# Designing a minibinder against a bacterial cytotoxin

An isoleucine projects from a helix of our target, a bacterial cytotoxin, and the starting minibinder gathers side chains around it. All structures here are computed, and each effect on binding is judged from a predicted interface, not measured.

Target: MKIVRTDAFKKDFEKLPKTIQEKFEKKIILFISNIKHPSLRVKKMKGHKNRWEASIDMFYRFTFEIHQDFYLFRRIGPHDDVLKRL

Starting binder: QYKRKDPAFRNRVLSHLEELLKEFQALAEKAKKSPKAAKEFAKKSKEKIRQYLGIREAFGGLKGEQKKRLKAIGKGIKEAIKENGFYALWAKAQ

Co-folded model of the target and the binder:
């Protein structure tokens, strides 16, 4: 599975604390190798057909779509902010 | 895809994968001396193969230094597995 990041995701990522950026960078290795790992807490979002969320840590999450050949990473940030954004 | 920002992101992920490789190689050395460590090493070997193959696919089309770094990571995983008698796991995953 390839990884594609939206421009919005890249902008969100640049605004994150450095420690959260590093946590995500490590988490992506786990995500791509084992998306079902319990620490990721992958959950389908209500009201969308192809929108998922996963945990970076207790307070930070990211959202993504699952396609046949790639993941589309859409938003990343504090839990409440991510839930409000498309 | 936003090409200009992917190289920096890819470099950081590769650095983390290199750190994981060092930990795996340390476990490989312990596995030569301890049945408990050898059992853990066999389990971690499957995980490291999946991590390597997953990143190789996710970062498809790497060139230059990034391609060389990923290739070296794969070689490091392969050699550690081979030295501990688990080469069949590597060969099966290819």
């Amino acid at each position: 599975m390839k990884i594609v990041r939206t421009d919005a995701f890249k902008k969100d990522f640049e605004k994150l604390p450095k420690t959260i950026q590093e946590k995500f960078e490590k988490k992506i290795i786990l995500f791509i190798s084992n998306i079902k790992h319990p620490s990721l807490r992958v959950k389908k979002m209500k009201g969308h057909k192809n929108r998922w969320e996963a945990s970076i840590d207790m307070f930070y999450r990211f959202t993504f779509e699952i396609h046949q050949d790639f993941y589309l990473f859409r938003r990343i940030g504090p839990h409440d902010d991510v839930l409000k954004r498309l | 895809q936003y090409k200009r920002k992917d190289p920096a992101f890819r470099n950081r992920v590769l650095s983390h994968l290199e750190e994981l490789l060092k930990e795996f190689q340390a476990l490989a050395e312990k596995a030569k001396k301890s049945p408990k460590a050898a059992k853990e090493f066999a389990k971690k070997s499957k995980e490291k193969i999946r991590q390597y193959l997953g990143i190789r696919e996710a970062f498809g089309g790497l060139k230059g230094e990034q391609k060389k770094r990923l290739k070296a990571i794969g070689k490091g995983i392969k050699e550690a597995i081979k030295e501990n008698g688990f080469y069949a796991l590597w060969a099966k995953a290819q």

That isoleucine is target I29, which meets binder helices 1 and 2. The site also takes in the target's acidic E25 and its N-terminal strand, K2 to R5. Each mutant is made from the best design so far, and its mutations are kept only if it does better.

## The loops and the helical face

K3S/G61D changes two binder loop residues with no lasting target contact. For this mutant, predicted association is strongly disfavored relative to the start. No reliable bound arrangement emerges, and the contacts do not explain why.

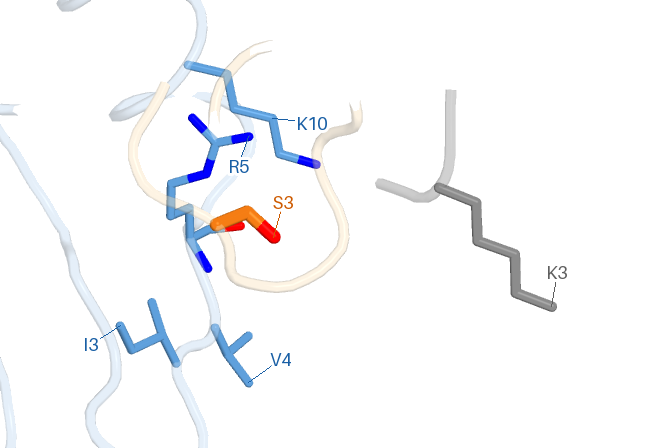
K3S overlaid on the earlier pose, with the old side chain gray, the new one orange, and target I3, V4, R5 and K10 blue. Throughout, dashed lines are the polar contacts of just the one model drawn; only those that persist from model to model count as bonds in the text.

D6S/A58V replaces an aspartate salt-bridged to target R5 and an alanine resting against target I3 and I32. The prediction is a large setback. The binder cannot be placed with confidence; the lost charge pair or valine's extra bulk could be responsible.

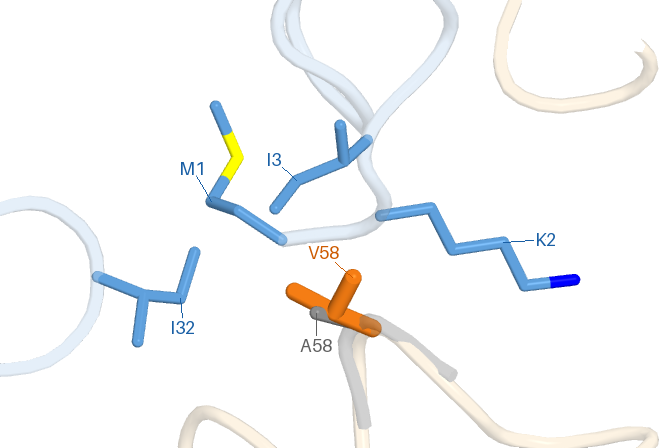
A58V on the earlier pose, beside target M1, K2, I3 and I32.

D6S/F9Y/Q51M/I55E alters the same aspartate, along with binder F9 (against target R5, F24 and E25), Q51 (against I29) and I55 (against I29 and I32). Computed binding falls sharply. The pose is uncertain, but a carboxylate facing isoleucines is one plausible cost.

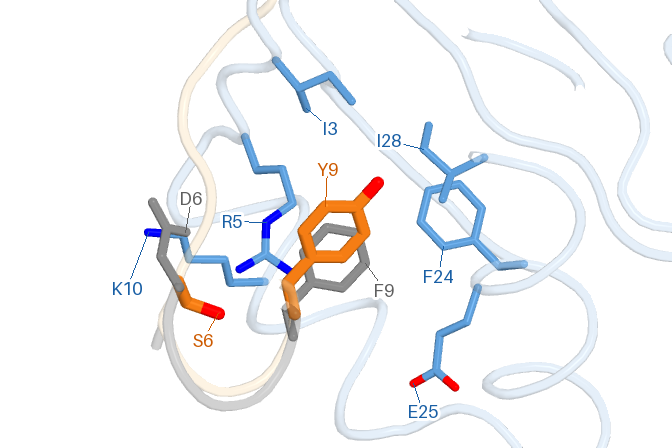
F9Y and D6S on the earlier pose, near target R5, K10, F24 and E25.

In Y2R/V13Q/E57D/A58R, the original Y2 grazes target D7, V13 meets target E25, I28 and I29, E57 hydrogen-bonds to the backbone of target M1, and A58 touches target I3 and I32. The mutant is predicted to be a far weaker binder. It finds no convincing placement, perhaps because glutamine and arginine are too long and polar for snug hydrophobic sites.

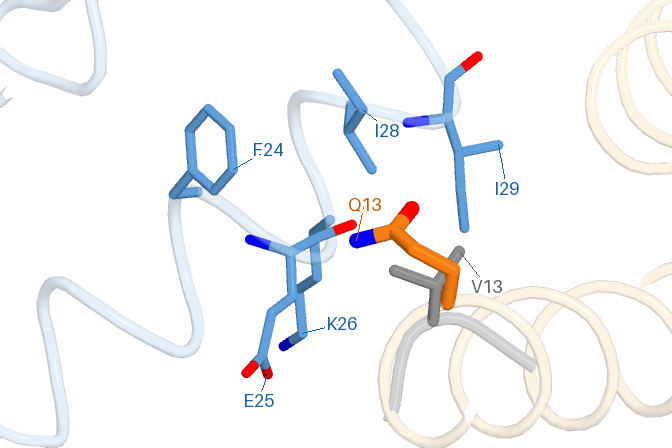
V13Q on the earlier pose, facing target E25, I28 and I29.

R10K/K22A changes two positions in binder helix 1, neither in steady contact with the target. The pair makes the modelled binder much less sticky. Its position becomes uncertain, for reasons the contacts do not reveal.

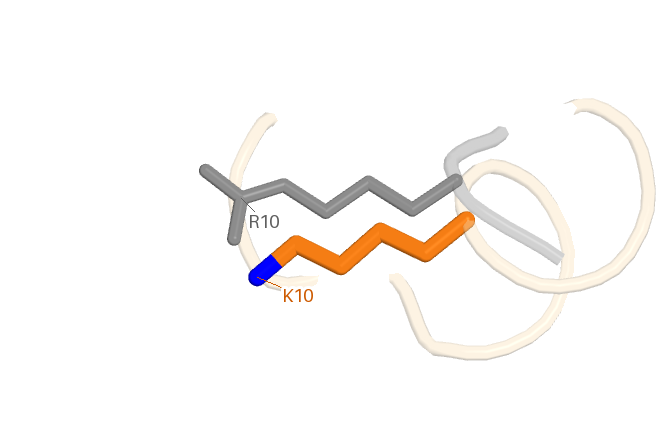
R10K on the earlier pose, with no target residue near enough to draw.

I55M/E57V acts on binder helix 2, where I55 lies against target I29 and I32, and E57 bonds to the backbone of target M1. Carrying these mutations, the predicted complex appears far less stable. No dependable pose results. Valine's side chain cannot hydrogen-bond and methionine is more flexible than isoleucine, so either may contribute.

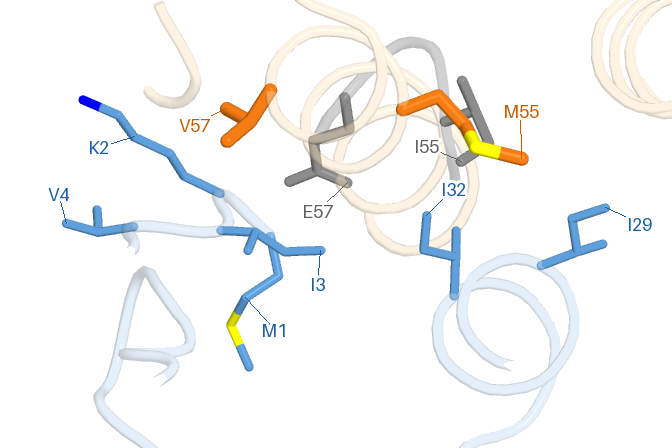
I55M and E57V with target M1, I3, I29 and I32.

Y2E/F9M/Q51R/A58R replaces the binder residues beside target D7, F24, I29 and I3, respectively. For the binder carrying them, computed association is heavily disfavored. There is no trustworthy pose to inspect, though arginines would probably suit these hydrophobic patches poorly.

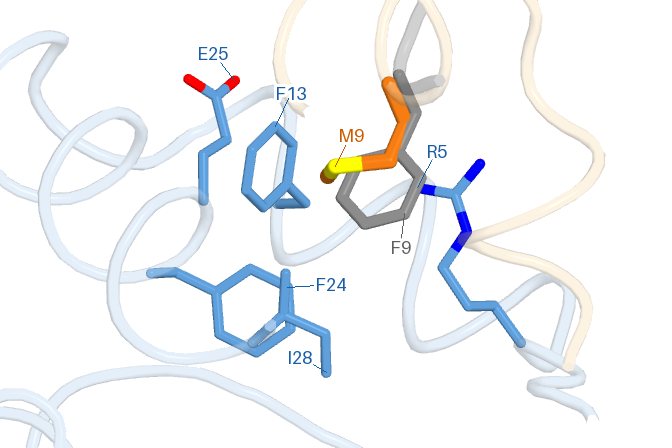
F9M on the earlier pose, among target R5, F13, F24, E25 and I28.

Q1K/F9K puts lysines at the binder's free N-terminus and in place of the ring touching target R5, F24 and E25. In sum, the prediction is a major setback. Docking becomes ill-defined, possibly because lysine cannot reproduce the ring's packing, even with a glutamate nearby.

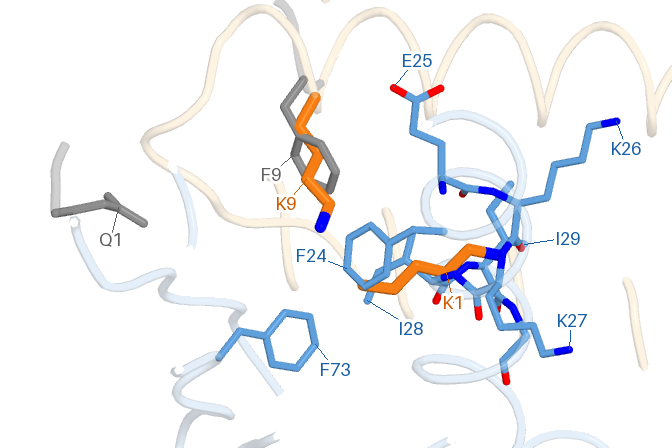
F9K and Q1K on the earlier pose, with target F24, E25, I28 and F73.

F9K/H16Y repeats that ring replacement and changes a histidine that hydrogen-bonds to target E25 and leans on K26. Predicted binding drops steeply against the start, which is still the best design so far. Again no pose is secure. Suspicion falls on the shared F9K, although it is never tested alone.

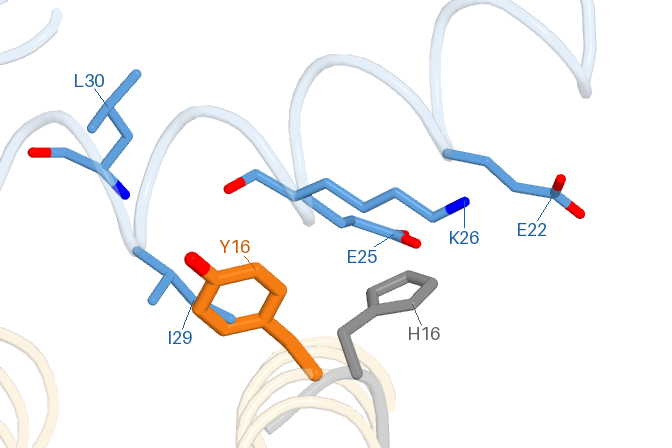
H16Y on the earlier pose, near target E22, E25, K26 and I29.

## The N-terminal strand and its neighbors

K3E/K5F replaces two lysines in the binder's N-terminal loop, neither of which holds a target contact. This mutant is predicted to be a far stronger binder and becomes the best design so far.

Binder E3 now pairs backbone to backbone with target R5 and forms a salt bridge to it, despite lying near the like charge of target D7. Binder F5 nestles among target I3, V4, R5, F9 and F73. Elsewhere, binder Y2 reaches target F70, binder F9 trades target R5 for F13, binder I55 leaves target I32, and binder R4 approaches the similarly positive target K2.

The likely explanation is that the loop now lies along the target strand, aligned by backbone hydrogen bonding and anchored by an aromatic ring. The two mutations arrive together, so they share the credit, and both are carried forward.

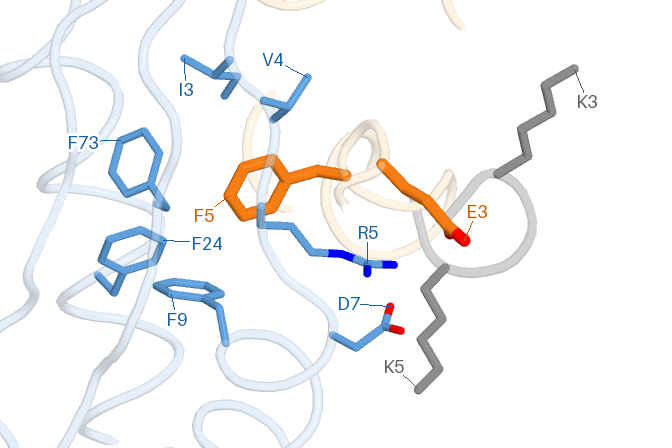
K5F and K3E, with the old binder overlaid on the new pose, beside target I3, V4, R5, D7, F9 and F73.

H16W/F59L changes binder H16, which now touches target E22, E25 and K26 and hydrogen-bonds to E25, and binder F59, which rests on target I3. The mutations leave the modelled binder much less sticky. W16 lies against target E25, K26 and I29 without the hydrogen bond, and L59 loses hold of the target. The binder's loop also rearranges, with Y2 leaving target F70 and F5 leaving target V4 and F9. The larger ring apparently cannot offset these losses.

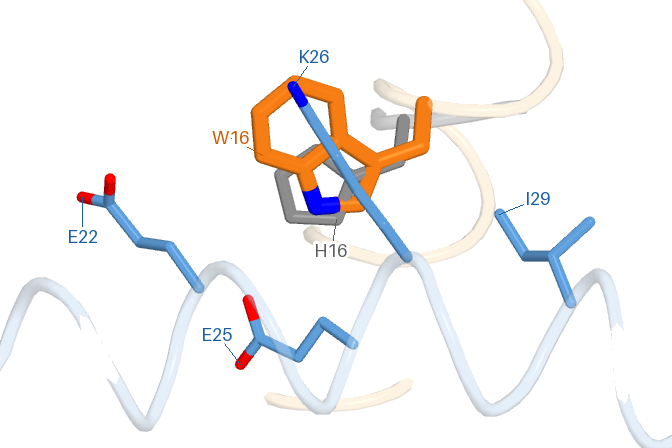
H16W with target E22, E25, K26 and I29.

Y2V/E3Q/F9L/A58V alters binder Y2 (on target V4, F70 and L72), E3 (paired with R5), F9 (on F13, F24 and E25) and A58 (on I3 and I32, with a backbone hydrogen bond to I3). The computed complex appears less stable than that of the best design so far. V2 loses target F70, Q3 keeps only its backbone bond, L9 retains only target E25, and V58 packs as before but loses its backbone bond. Reduced aromatic packing is a reasonable suspect, though the effects cannot be separated.

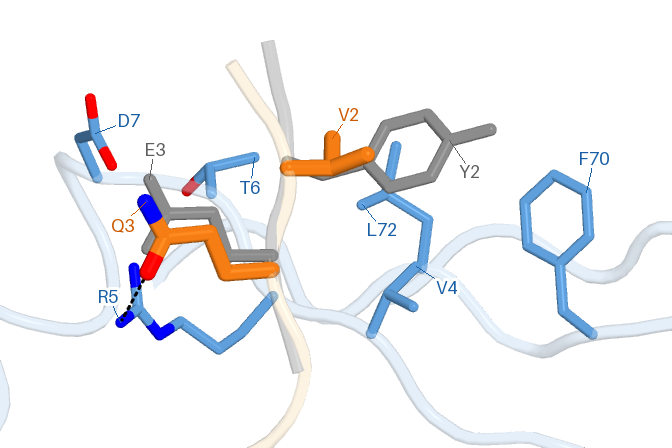
Y2V and E3Q with target V4, R5, D7, F70 and L72.

E3S/R4S removes the binder glutamate that bridges to target R5 near D7, and the arginine close to target K2. Predicted association is on par with the best design so far, so the serines are not kept. S3 preserves the backbone bond to R5, while S4 only brushes the strand. The salt bridge may be dispensable, or its loss may be balanced by relief of like-charge repulsion. Notice that backbone pairing survives with glutamate, glutamine or serine at position 3.

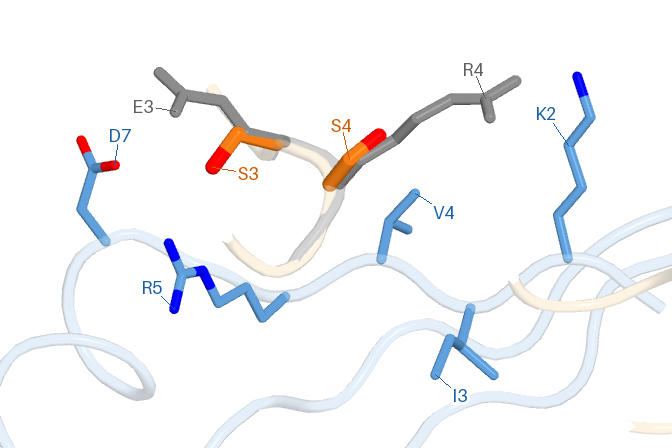
E3S and R4S along target K2, I3, V4, R5 and D7.

Y2N/R12E replaces the tyrosine covering target V4, F70 and L72 and the arginine salt-bridged to target E25. The computed result is a large setback. N2 touches only target L72, and E12 sets a negative charge beside E25. Lost hydrophobic cover and charge repulsion could both contribute.

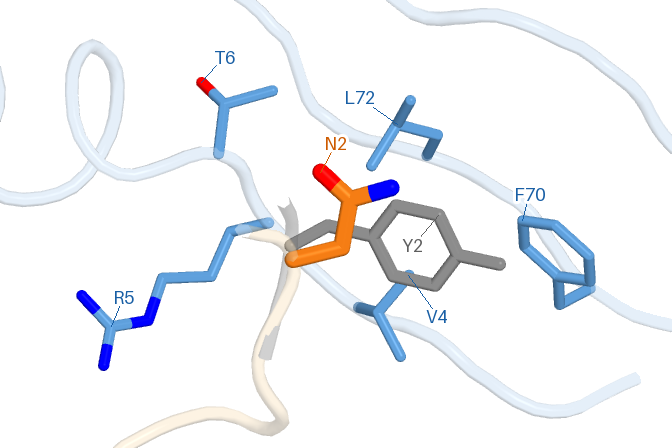
Y2N with target V4, R5, T6, F70 and L72.

## The rim of the interface

Q1N/E57A changes binder Q1, which skims target T6 and D7, and E57, which now simply rests on target M1. Predicted binding is flat, and neither mutation is kept. N1 skims the same residues, and A57 makes only glancing contact with target M1 and K2. Packing against M1 seems to matter little in this background.

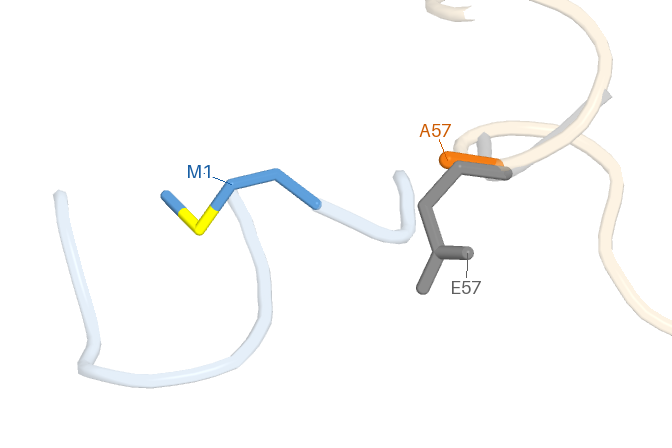
E57A beside target M1.

Q1H/L20Y/R50Q/F86L changes that same Q1, along with binder L20 on target I29, binder R50 on target S33, and F86 in helix 4, which has no steady target contact. The mutant is a stronger predicted binder, and all four mutations are kept. Each new residue has the same partners as the old one, while target I28 passes from binder V13 to binder F9. A subtle repacking may help, but the contacts do not single out a cause.

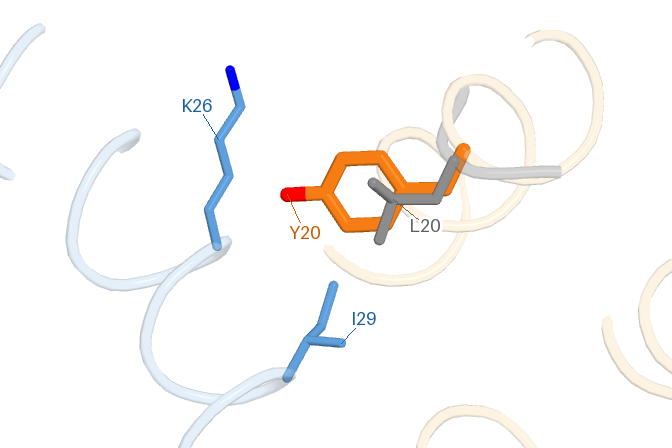
L20Y with target K26 and I29.

## What this target asks of a binder

The best design overall carries Q1H/K3E/K5F/L20Y/R50Q/F86L. It has a confidently modelled interface and is predicted to bind far better than the start.

Final binder: HYERFDPAFRNRVLSHLEEYLKEFQALAEKAKKSPKAAKEFAKKSKEKIQQYLGIREAFGGLKGEQKKRLKAIGKGIKEAIKENGLYALWAKAQ

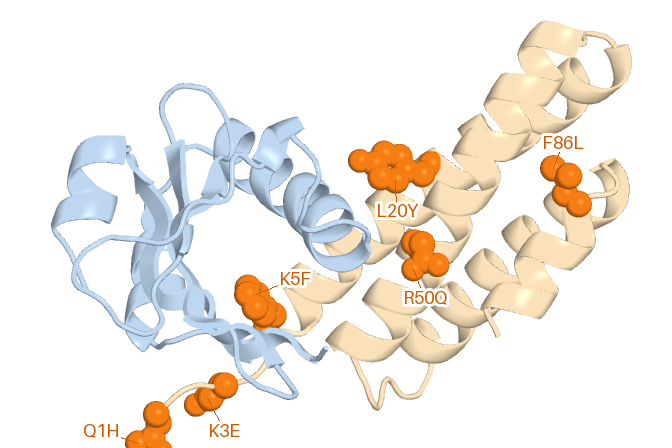
The final complex, with the target pale blue, the binder pale orange, and side chains that differ from the start as orange spheres.

The predictions favor a binder that engages both the target's N-terminal strand and the helix bearing I29. Along the strand, they favor aromatic rings at binder positions 2 and 5, backbone pairing from position 3 to target R5, and a small alanine at 58 against target I3, with F59 alongside. Binder D6 supplies a negative charge for target R5 and K10.

On the helix, the favored design places phenylalanine at position 9 against target F24 and I28 and nearby F13. It surrounds target I29 with uncharged, mostly hydrophobic side chains at 13, 17, 20, 51 and 55, and meets target E25 with arginine at 12 and a hydrogen-bonding histidine at 16.

Once the strand is engaged, the side chains at binder positions 1, 3, 4 and 57 appear more forgiving. Every mutant combines changes, so rules for single positions remain inferences. With that caution, the predictions argue against removing the aromatic rings at the interface, facing target E25 with an acid, or pushing charged side chains onto target I3, I29 and I32.